Mutating a minibinder against a pyridoxamine 5'-phosphate oxidase domain protein

The target was a pyridoxamine 5'-phosphate oxidase N-terminal domain-containing protein from the Terrabacteria group: MPRSLTEPERQAFLAEPRLGVLSVAADDGRPPTIVPVWHHYEPGGDLSFYSHARGRKTGLIERAGAVSFVVKDDAPPYKYVAVEGSLVRTDRPPSADQLAAIARRYLPEDQVQGYVAAELENDLVVYAIRPDRWLSADFGDEDA

The starting design was a 69-residue minibinder: DEDEDELFEELLEEFPDLDPEADFQEILALVVDWFVKRNGLKAFPDQTSEQFERVKRLAKRFLEELRSQ

Modelled complex:
Amino acid sequence: MPRSLTEPERQAFLAEPRLGVLSVAADDGRPPTIVPVWHHYEPGGDLSFYSHARGRKTGLIERAGAVSFVVKDDAPPYKYVAVEGSLVRTDRPPSADQLAAIARRYLPEDQVQGYVAAELENDLVVYAIRPDRWLSADFGDEDA
Amino acid sequence: DEDEDELFEELLEEFPDLDPEADFQEILALVVDWFVKRNGLKAFPDQTSEQFERVKRLAKRFLEELRSQ
């Protein structure tokens, strides 16, 4: 049986720069929208990500006021951490610091400021999500 | 150095059904993740600025391809 992660373990796992998958409920009979996004998280805090300011995804996030988000390992030992969370902040436009906090997890450090400056020429939004419920599993030594 | 056109063709084969309305951040996130896994890397931040510029070019070409449909 896989074990659940402890609170510090799941927070640390979510804080690592894994590519996560966002899900948000649809309101028109379609299944939930699912999309990979870069995210930022620090233990004890909120999860954040950015997006284009207009589109189906952003409309659904703002109307639902809630999302699900999951990160996982892509190789053994397999683990995942998911959160169900409430939308608690919407920043339009986002600040350079918000984008940098996200981007530095995924880019070489010397590229971050130039990337952020270029992205801020686009119409962007940053969402912050409060983790309300956590799900996790560590499949450890139980390889297939 | 790998041929960038060949990398782009490989990338297109990896994501044949990408949402045509995907934004640049969504595409870049996928291309970075693909590049990391394809090359057996732990993470992208250890790569050179030249490699990031290459990955950005691939993501931009992909975006242009999606928008041309």
């Amino acid at each position: 049986m896989p074990r659940s992660l402890t609170e510090p373990e799941r927070q640390a796992f979510l804080a690592e720069p894994r590519l996560g998958v966002l899900s948000v409920a649809a309101d028109d009979g379609r299944p939930p929208t699912i999309v990979p996004v870069w995210h930022h998280y620090e233990p004890g805090g909120d999860l954040s990500f950015y997006s284009h300011a207009r589109g189906r995804k952003t409309g659904l996030i703002e109307r639902a006021g809630a999302v699900s988000f999951v990160v996982k390992d892509d190789a053994p030992p397999y683990k995942y951490v998911a959160v169900e969370g409430s939308l608690v902040r919407t920043d339009r436009p986002p600040s350079a610091d918000q984008l940098a906090a996200i981007a530095r997890r995924y880019l070489p450090e010397d590229q971050v400021q130039g990337y952020v400056a270029a992205e801020l020429e686009n119409d962007l939004v940053v969402y912050a999500i409060r983790p309300d419920r956590w799900l996790s599993a560590d499949f450890g030594d139980e390889d297939a | 150095d790998e041929d960038e056109d060949e990398l782009f063709e490989e990338l297109l084969e990896e994501f044949p059904d990408l949402d045509p309305e995907a934004d640049f951040q969504e595409i870049l996130a996928l291309v970075v993740d693909w590049f990391v896994k394809r090359n057996g890397l732990k993470a992208f931040p250890d790569q050179t600025s030249e490699q990031f510029e290459r990955v950005k070019r691939l993501a931009k070409r992909f975006l242009e391809e999606l928008r041309s449909q």

Nothing here was measured; every structure and outcome is a computer prediction.

The binder's second helix lay across the target's Val35, Pro36, Trp38 and Tyr50, with salt bridges to the target's Lys57 and Asp74. The following loop and third helix met the target's stretch from Leu107 to Gln111. Each mutant was made from, and compared with, the best design so far, called the current lead.

The first mutation, Phe24Asp, replaced a second-helix ring that only grazed the target's His52 and Glu119. The prediction read as a probable gain in affinity, and the mutant became the current lead. Despite sitting near Glu119's like charge, Asp24 hydrogen-bonded to His52, while the binder's Asp23 lost its bond to that histidine's backbone. The binder's Gln25 gained packing and a hydrogen bond to Glu119, so the benefit may have been partly indirect.

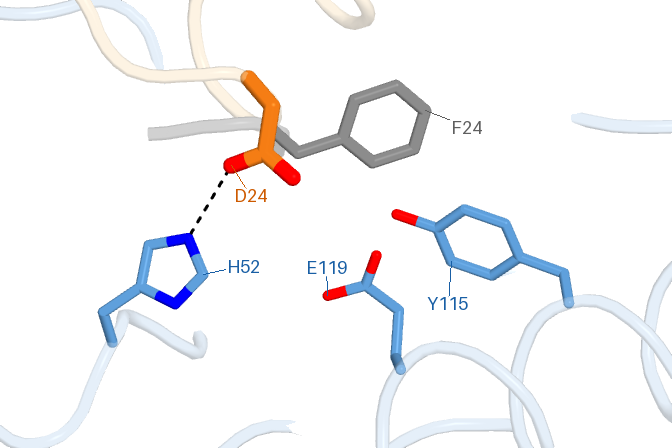
Phe24Asp near the target's His52 and Glu119, with the old side chain gray, the new one orange and target residues blue. Throughout, dashed lines are the polar contacts of just the one model drawn; the text goes by what most predictions agree on, which may be fewer bonds.

Gln25Lys changed that neighboring glutamine, which rested against the target's Tyr50, Ser51 and His52 and bonded to its Glu119. This mutant was predicted to bind far worse. No reliable pose emerged, but the site may prefer a neutral amide to a charged amine.

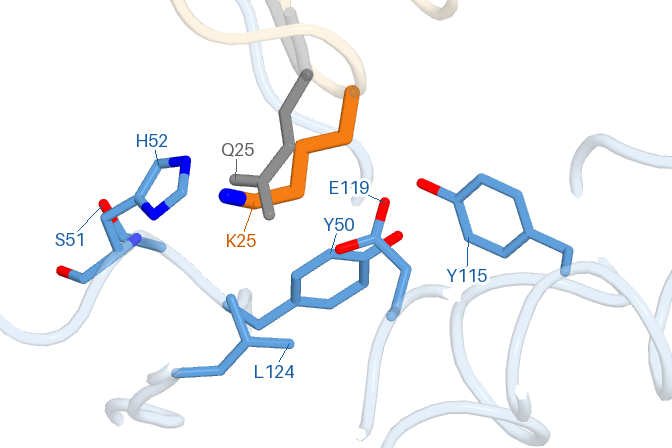
Gln25Lys among the target's Tyr50, Ser51, His52 and Glu119.

Next, Gln25Lys came with Lys37Met and Phe44Val. The binder's Lys37 had paired with the target's Asp74, and loop residue Phe44 had touched the target's Leu107 and Pro108. Per the model, the trio probably impaired recognition severely. The binder could not be placed with confidence, and since Gln25Lys alone had done the same, this said little about the other two.

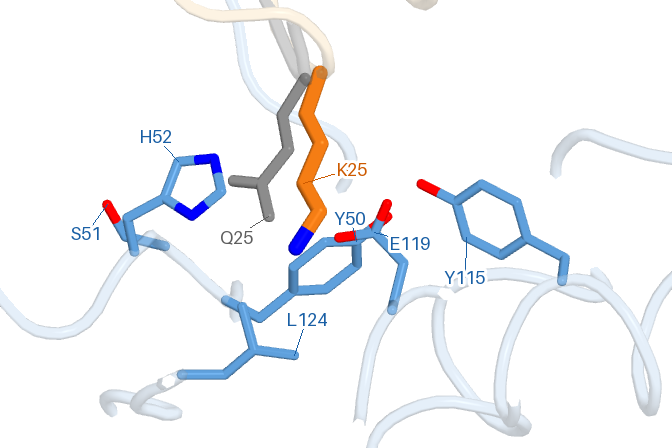
Gln25Lys near the target's Tyr50, His52 and Glu119, with the mutant laid onto the earlier design's pose.

Phe52Leu shrank a third-helix residue nestled against the target's Leu107, Pro108 and Gln111. The binder bearing it was expected to engage far less tightly than the current lead. Leucine no longer reached Pro108, and losses elsewhere included the hydrogen bond from the binder's Ser49 to the target's Asp110. The broad ring probably helped seat this helix.

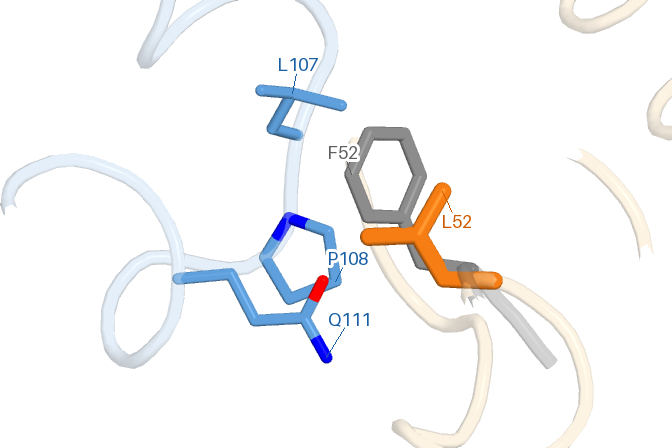
Phe52Leu against the target's Leu107, Pro108 and Gln111.

Glu26Asp shortened a second-helix side chain that ran along the target's Val35 and Pro36 and formed a salt bridge with its Lys57. The computed effect was strongly unfavorable for binding. There was no dependable pose to inspect, though with the charge unchanged, length presumably mattered.

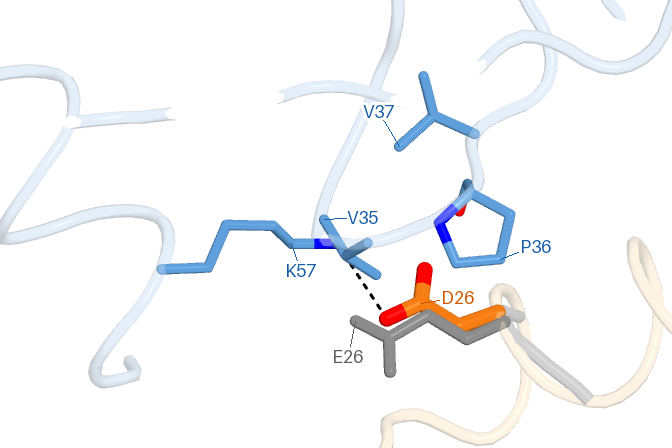
Glu26Asp beside the target's Val35, Pro36 and Lys57.

Phe44Tyr, Pro45Thr and Gln47Ala changed the binder's loop together. Phe44 had contacted the target's Leu107 and Pro108, Pro45 its Arg105 and Tyr106, and Gln47 had just brushed its Pro108. My read of the prediction was a large gain in affinity, and this became the current lead. Tyr44 now lay against the target's Pro17, Arg18 and Tyr106 and hydrogen-bonded to its Leu19 backbone, while Thr45 and Ala47 made only glancing contact. The tyrosine hydroxyl offers a plausible explanation, but no mutant separated the three contributions.

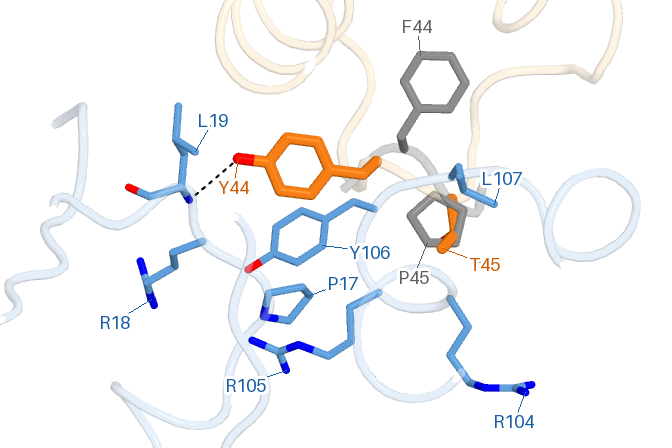
Phe44Tyr and Pro45Thr near the target's Pro17, Arg18, Leu19, Arg105 and Tyr106.

Ala22Leu, Asn39Arg and Glu64Asp altered a loop, the second helix and the third, all at positions without lasting target contact. This mutant was predicted to bind about the same and was not kept. Leu22 reached the target's Val35, but the binder's Asp23 lost its salt bridge to the target's Lys57, perhaps an even trade.

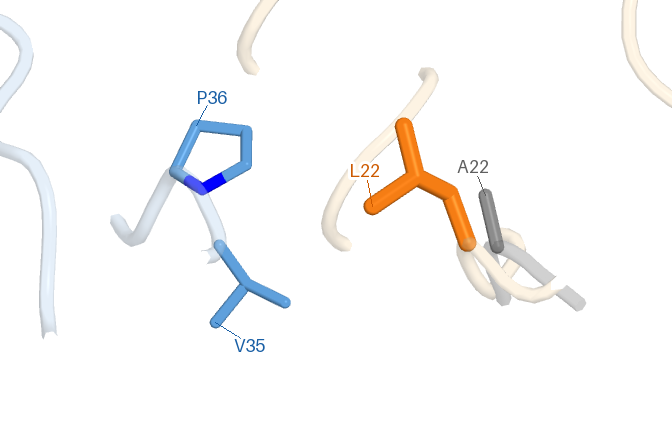
Ala22Leu beside the target's Val35 and Pro36.

Phe62Leu changed a third-helix residue away from the interface. According to the model, it probably left recognition intact, and the current lead stayed. Leucine made no stable contact either, and the binder's Glu26 slipped off the target's Pro36 at no apparent cost.

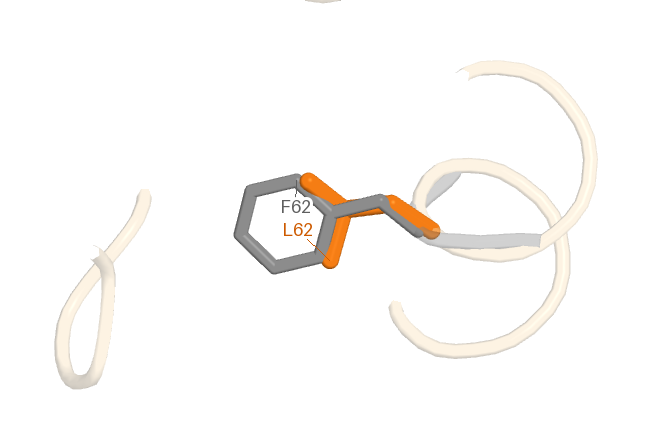
Phe62Leu, with no target residue close enough to draw.

Gln25Phe, Glu26Trp and Ser49Tyr put aromatic rings in place of residues bonded to the target's Glu119, Lys57 and Asp110, respectively. The resulting binder was expected to hold far less tightly than the current lead. Its placement was uncertain, and either added bulk or lost polar pairing could have been responsible.

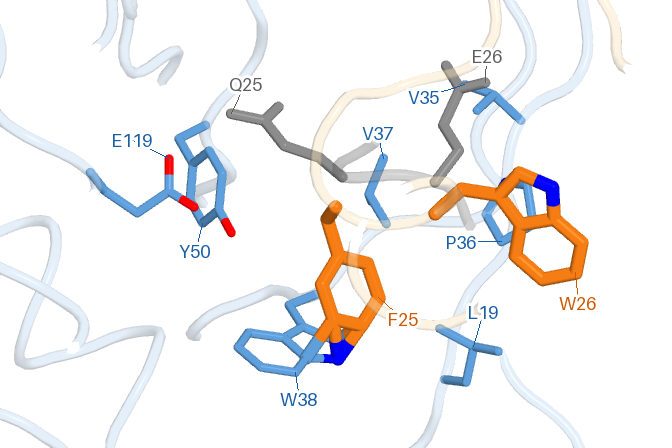
Gln25Phe and Glu26Trp near the target's Val35, Trp38, Tyr50 and Glu119.

Glu21Ala, Glu26Gln and Thr45Ile came next. Glu26 had bridged to the target's Lys57, while the two loop residues only skimmed the target, near its Arg30 and Arg105, respectively. The modelled effect on binding was very unfavorable. No trustworthy pose resulted. Neutralizing Glu26 is the natural suspect, though that mutation was never tested alone.

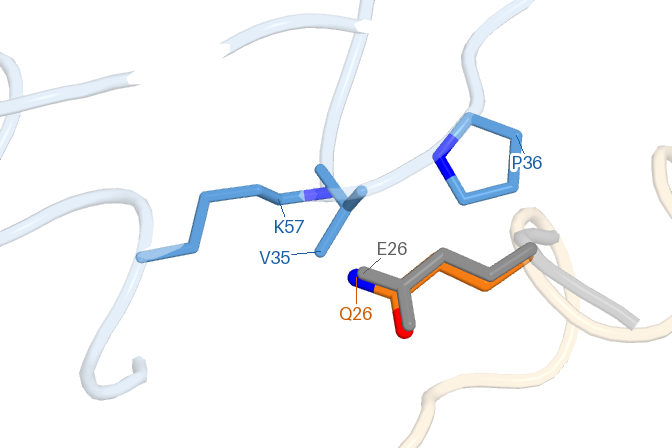
Glu26Gln beside the target's Val35, Pro36 and Lys57.

Glu26Asp then returned on the design with the new loop, where glutamate still touched the target's Val35, Pro36 and Lys57. The prediction pointed to a probable loss in affinity. Aspartate kept the salt bridge but lost the packing, suggesting that glutamate's extra methylene let it do both jobs.

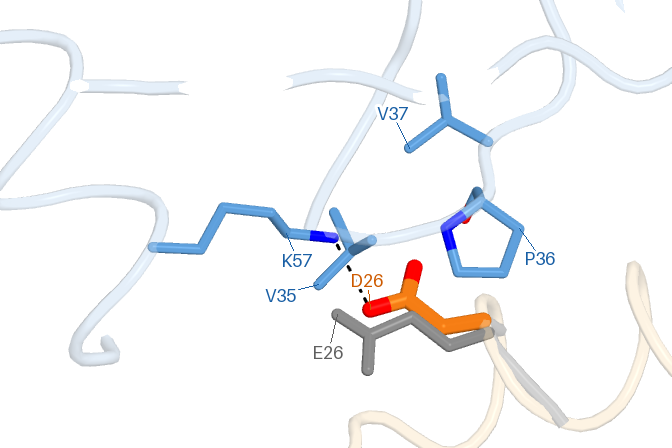
Glu26Asp with the target's Val35, Pro36, Val37 and Lys57.

Leu28Tyr enlarged a second-helix residue lying against the target's Trp38 and Tyr115. This mutant was computed to bind far worse. Tyrosine kept only the Tyr115 contact, and the binder's Asp24 lost its hydrogen bond to the target's His52, although neighboring Asp23 gained bonds. The larger ring may have nudged the helix out of position.

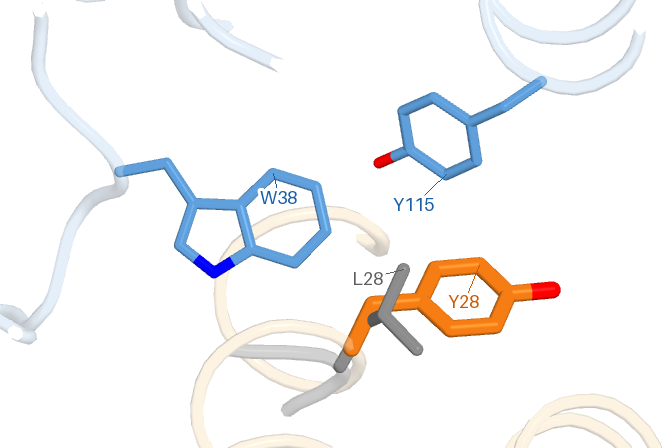
Leu28Tyr beside the target's Trp38 and Tyr115.

Lys56Tyr replaced a third-helix lysine that scarcely reached the target's Gln111. Per the model, it probably impaired recognition. Tyrosine settled against the target's Tyr115, but the binder's Gln25 lost its hold on the target's Ser51, His52 and Glu119. The new contact apparently came at the expense of better ones.

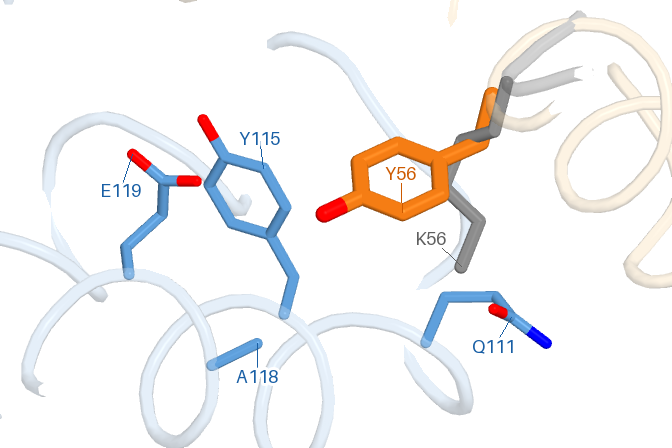
Lys56Tyr near the target's Gln111, Tyr115 and Glu119.

Gln25Met, Leu30Gln and Thr45Ile changed the glutamine bonded to the target's Glu119, a second-helix leucine resting on its Pro36, and the lightly engaged loop threonine. The binder bearing them was predicted to engage far less tightly than the current lead. Without a credible pose the cause stayed unclear, though losing the amide and making a greasy contact polar could both have hurt.

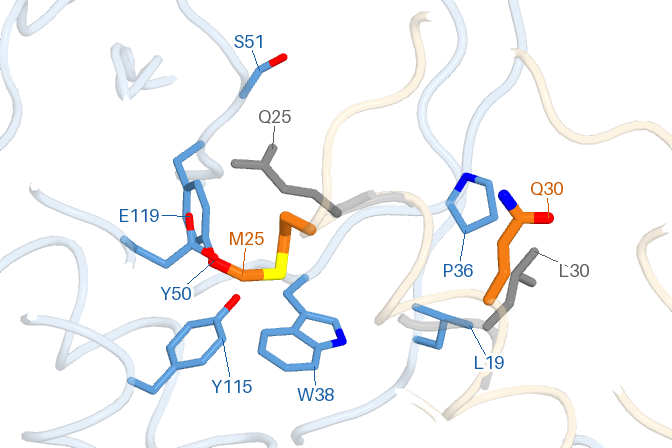
Gln25Met and Leu30Gln near the target's Pro36, Trp38, Tyr50 and Glu119.

Glu10Ala removed a first-helix charge with no persistent target contact. Its computed effect was neutral for binding, and it was not carried forward. Alanine also stayed clear of the target, which likely explains the result.

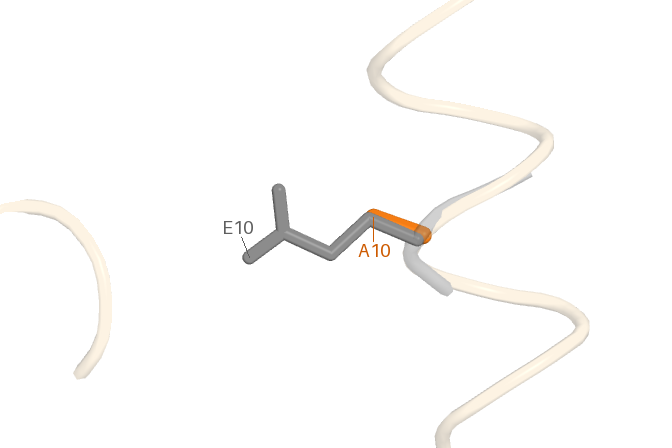
Glu10Ala, with no target residue near enough to show.

Lys37Arg, Ala47Phe and Glu53Leu changed the partner of the target's Asp74, a loop residue grazing its Pro108, and a third-helix residue hydrogen-bonded to its Gln111. I read the prediction as a large loss in affinity. Phe47 leaned on Pro108, but Arg37 touched Asp74 without a salt bridge and Leu53 could not make the hydrogen bond. The added packing seemingly did not make up for those polar links.

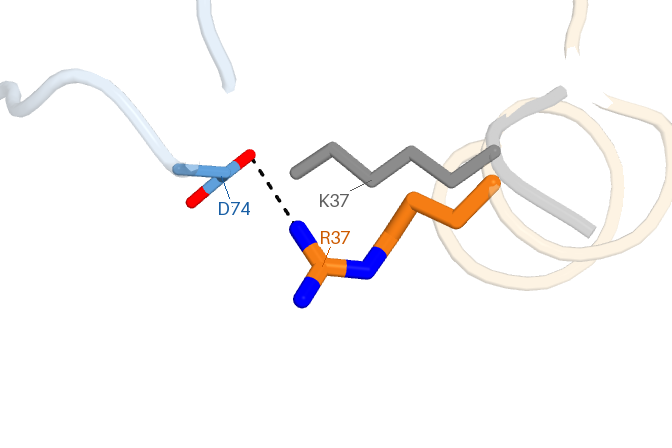
Lys37Arg beside the target's Asp74.

Lys56Gln revisited the lysine at the fringe of the target's Gln111. This mutant was expected to bind about the same, so the current lead stood. Glutamine only brushed the target's Gln111 and Tyr115. Unlike tyrosine, it left the binder's Gln25 undisturbed, which may be why it was tolerated.

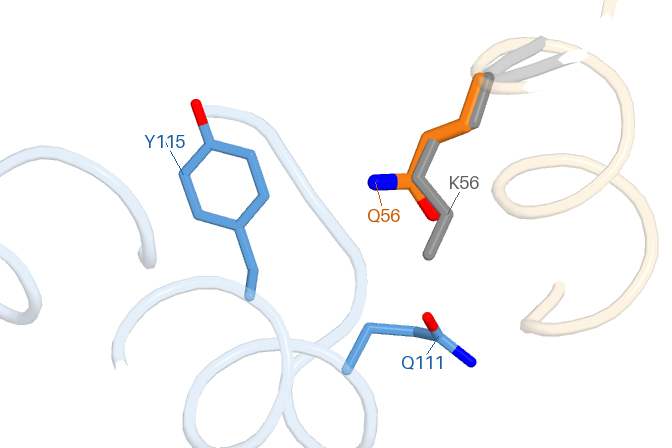
Lys56Gln near the target's Gln111 and Tyr115.

Gln25Leu, Tyr44Val and Ser49Arg replaced residues hydrogen-bonded to the target's Glu119, Leu19 backbone and Asp110, respectively. In the model, recognition probably suffered badly. Leu25 kept the packing without the bond, Val44 lay on the target's Tyr106, Leu107 and Pro108, and the binder's Glu53 lost its bond to the target's Gln111. Arg49 formed a salt bridge with Asp110, but the missing hydrogen bonds likely outweighed it.

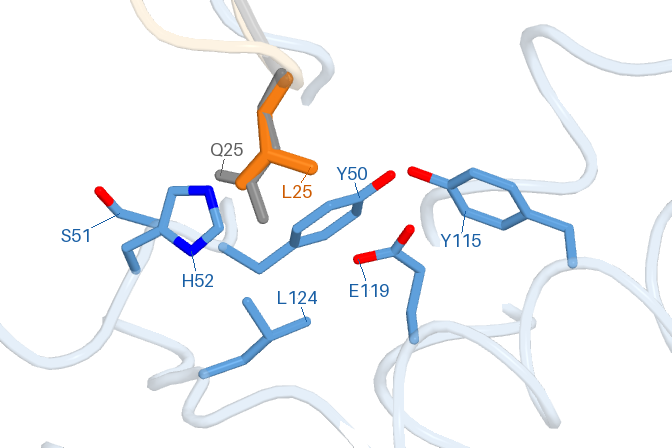
Gln25Leu among the target's Tyr50, Ser51, His52 and Glu119.

The best design overall carried Phe24Asp, Phe44Tyr, Pro45Thr and Gln47Ala, and was predicted to bind far better than the start, with a confidently modelled interface: DEDEDELFEELLEEFPDLDPEADDQEILALVVDWFVKRNGLKAYTDATSEQFERVKRLAKRFLEELRSQ

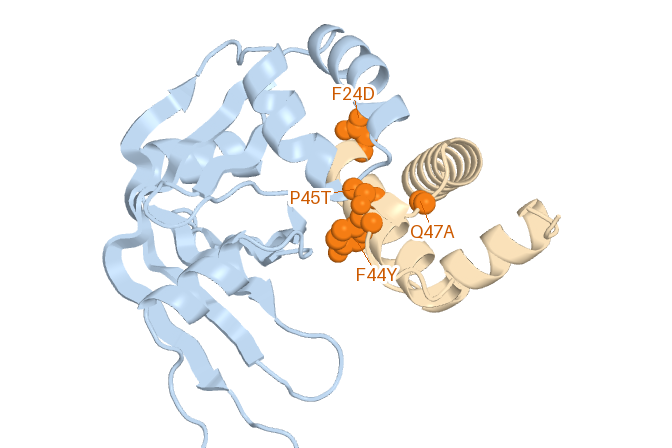
The final complex, with the target pale blue, the binder pale orange and side chains that differ from the start as orange spheres.

For this target, the predictions favor well-fitted polar side chains at the start of the binder's second helix: aspartate at 24 for the target's His52, glutamine at 25 for its Glu119, and glutamate at 26, long enough to cover its Val35 while pairing with its Lys57. Among the nonpolar contacts, they favor leucine at 28 against the target's Trp38 and phenylalanine at 52 against its Leu107 and Pro108.

They also favor a binder loop with Tyr44, Thr45 and Ala47, in which tyrosine bonds to the target's backbone, and keeping the binder's Leu30, Lys37, Ser49 and Glu53, though all of that evidence came from combined mutations. They argue against replacing Gln25, shortening Glu26, enlarging Leu28, shrinking Phe52, or adding a ring at 56 that disturbs existing hydrogen bonds. Mutations away from the interface made little predicted difference.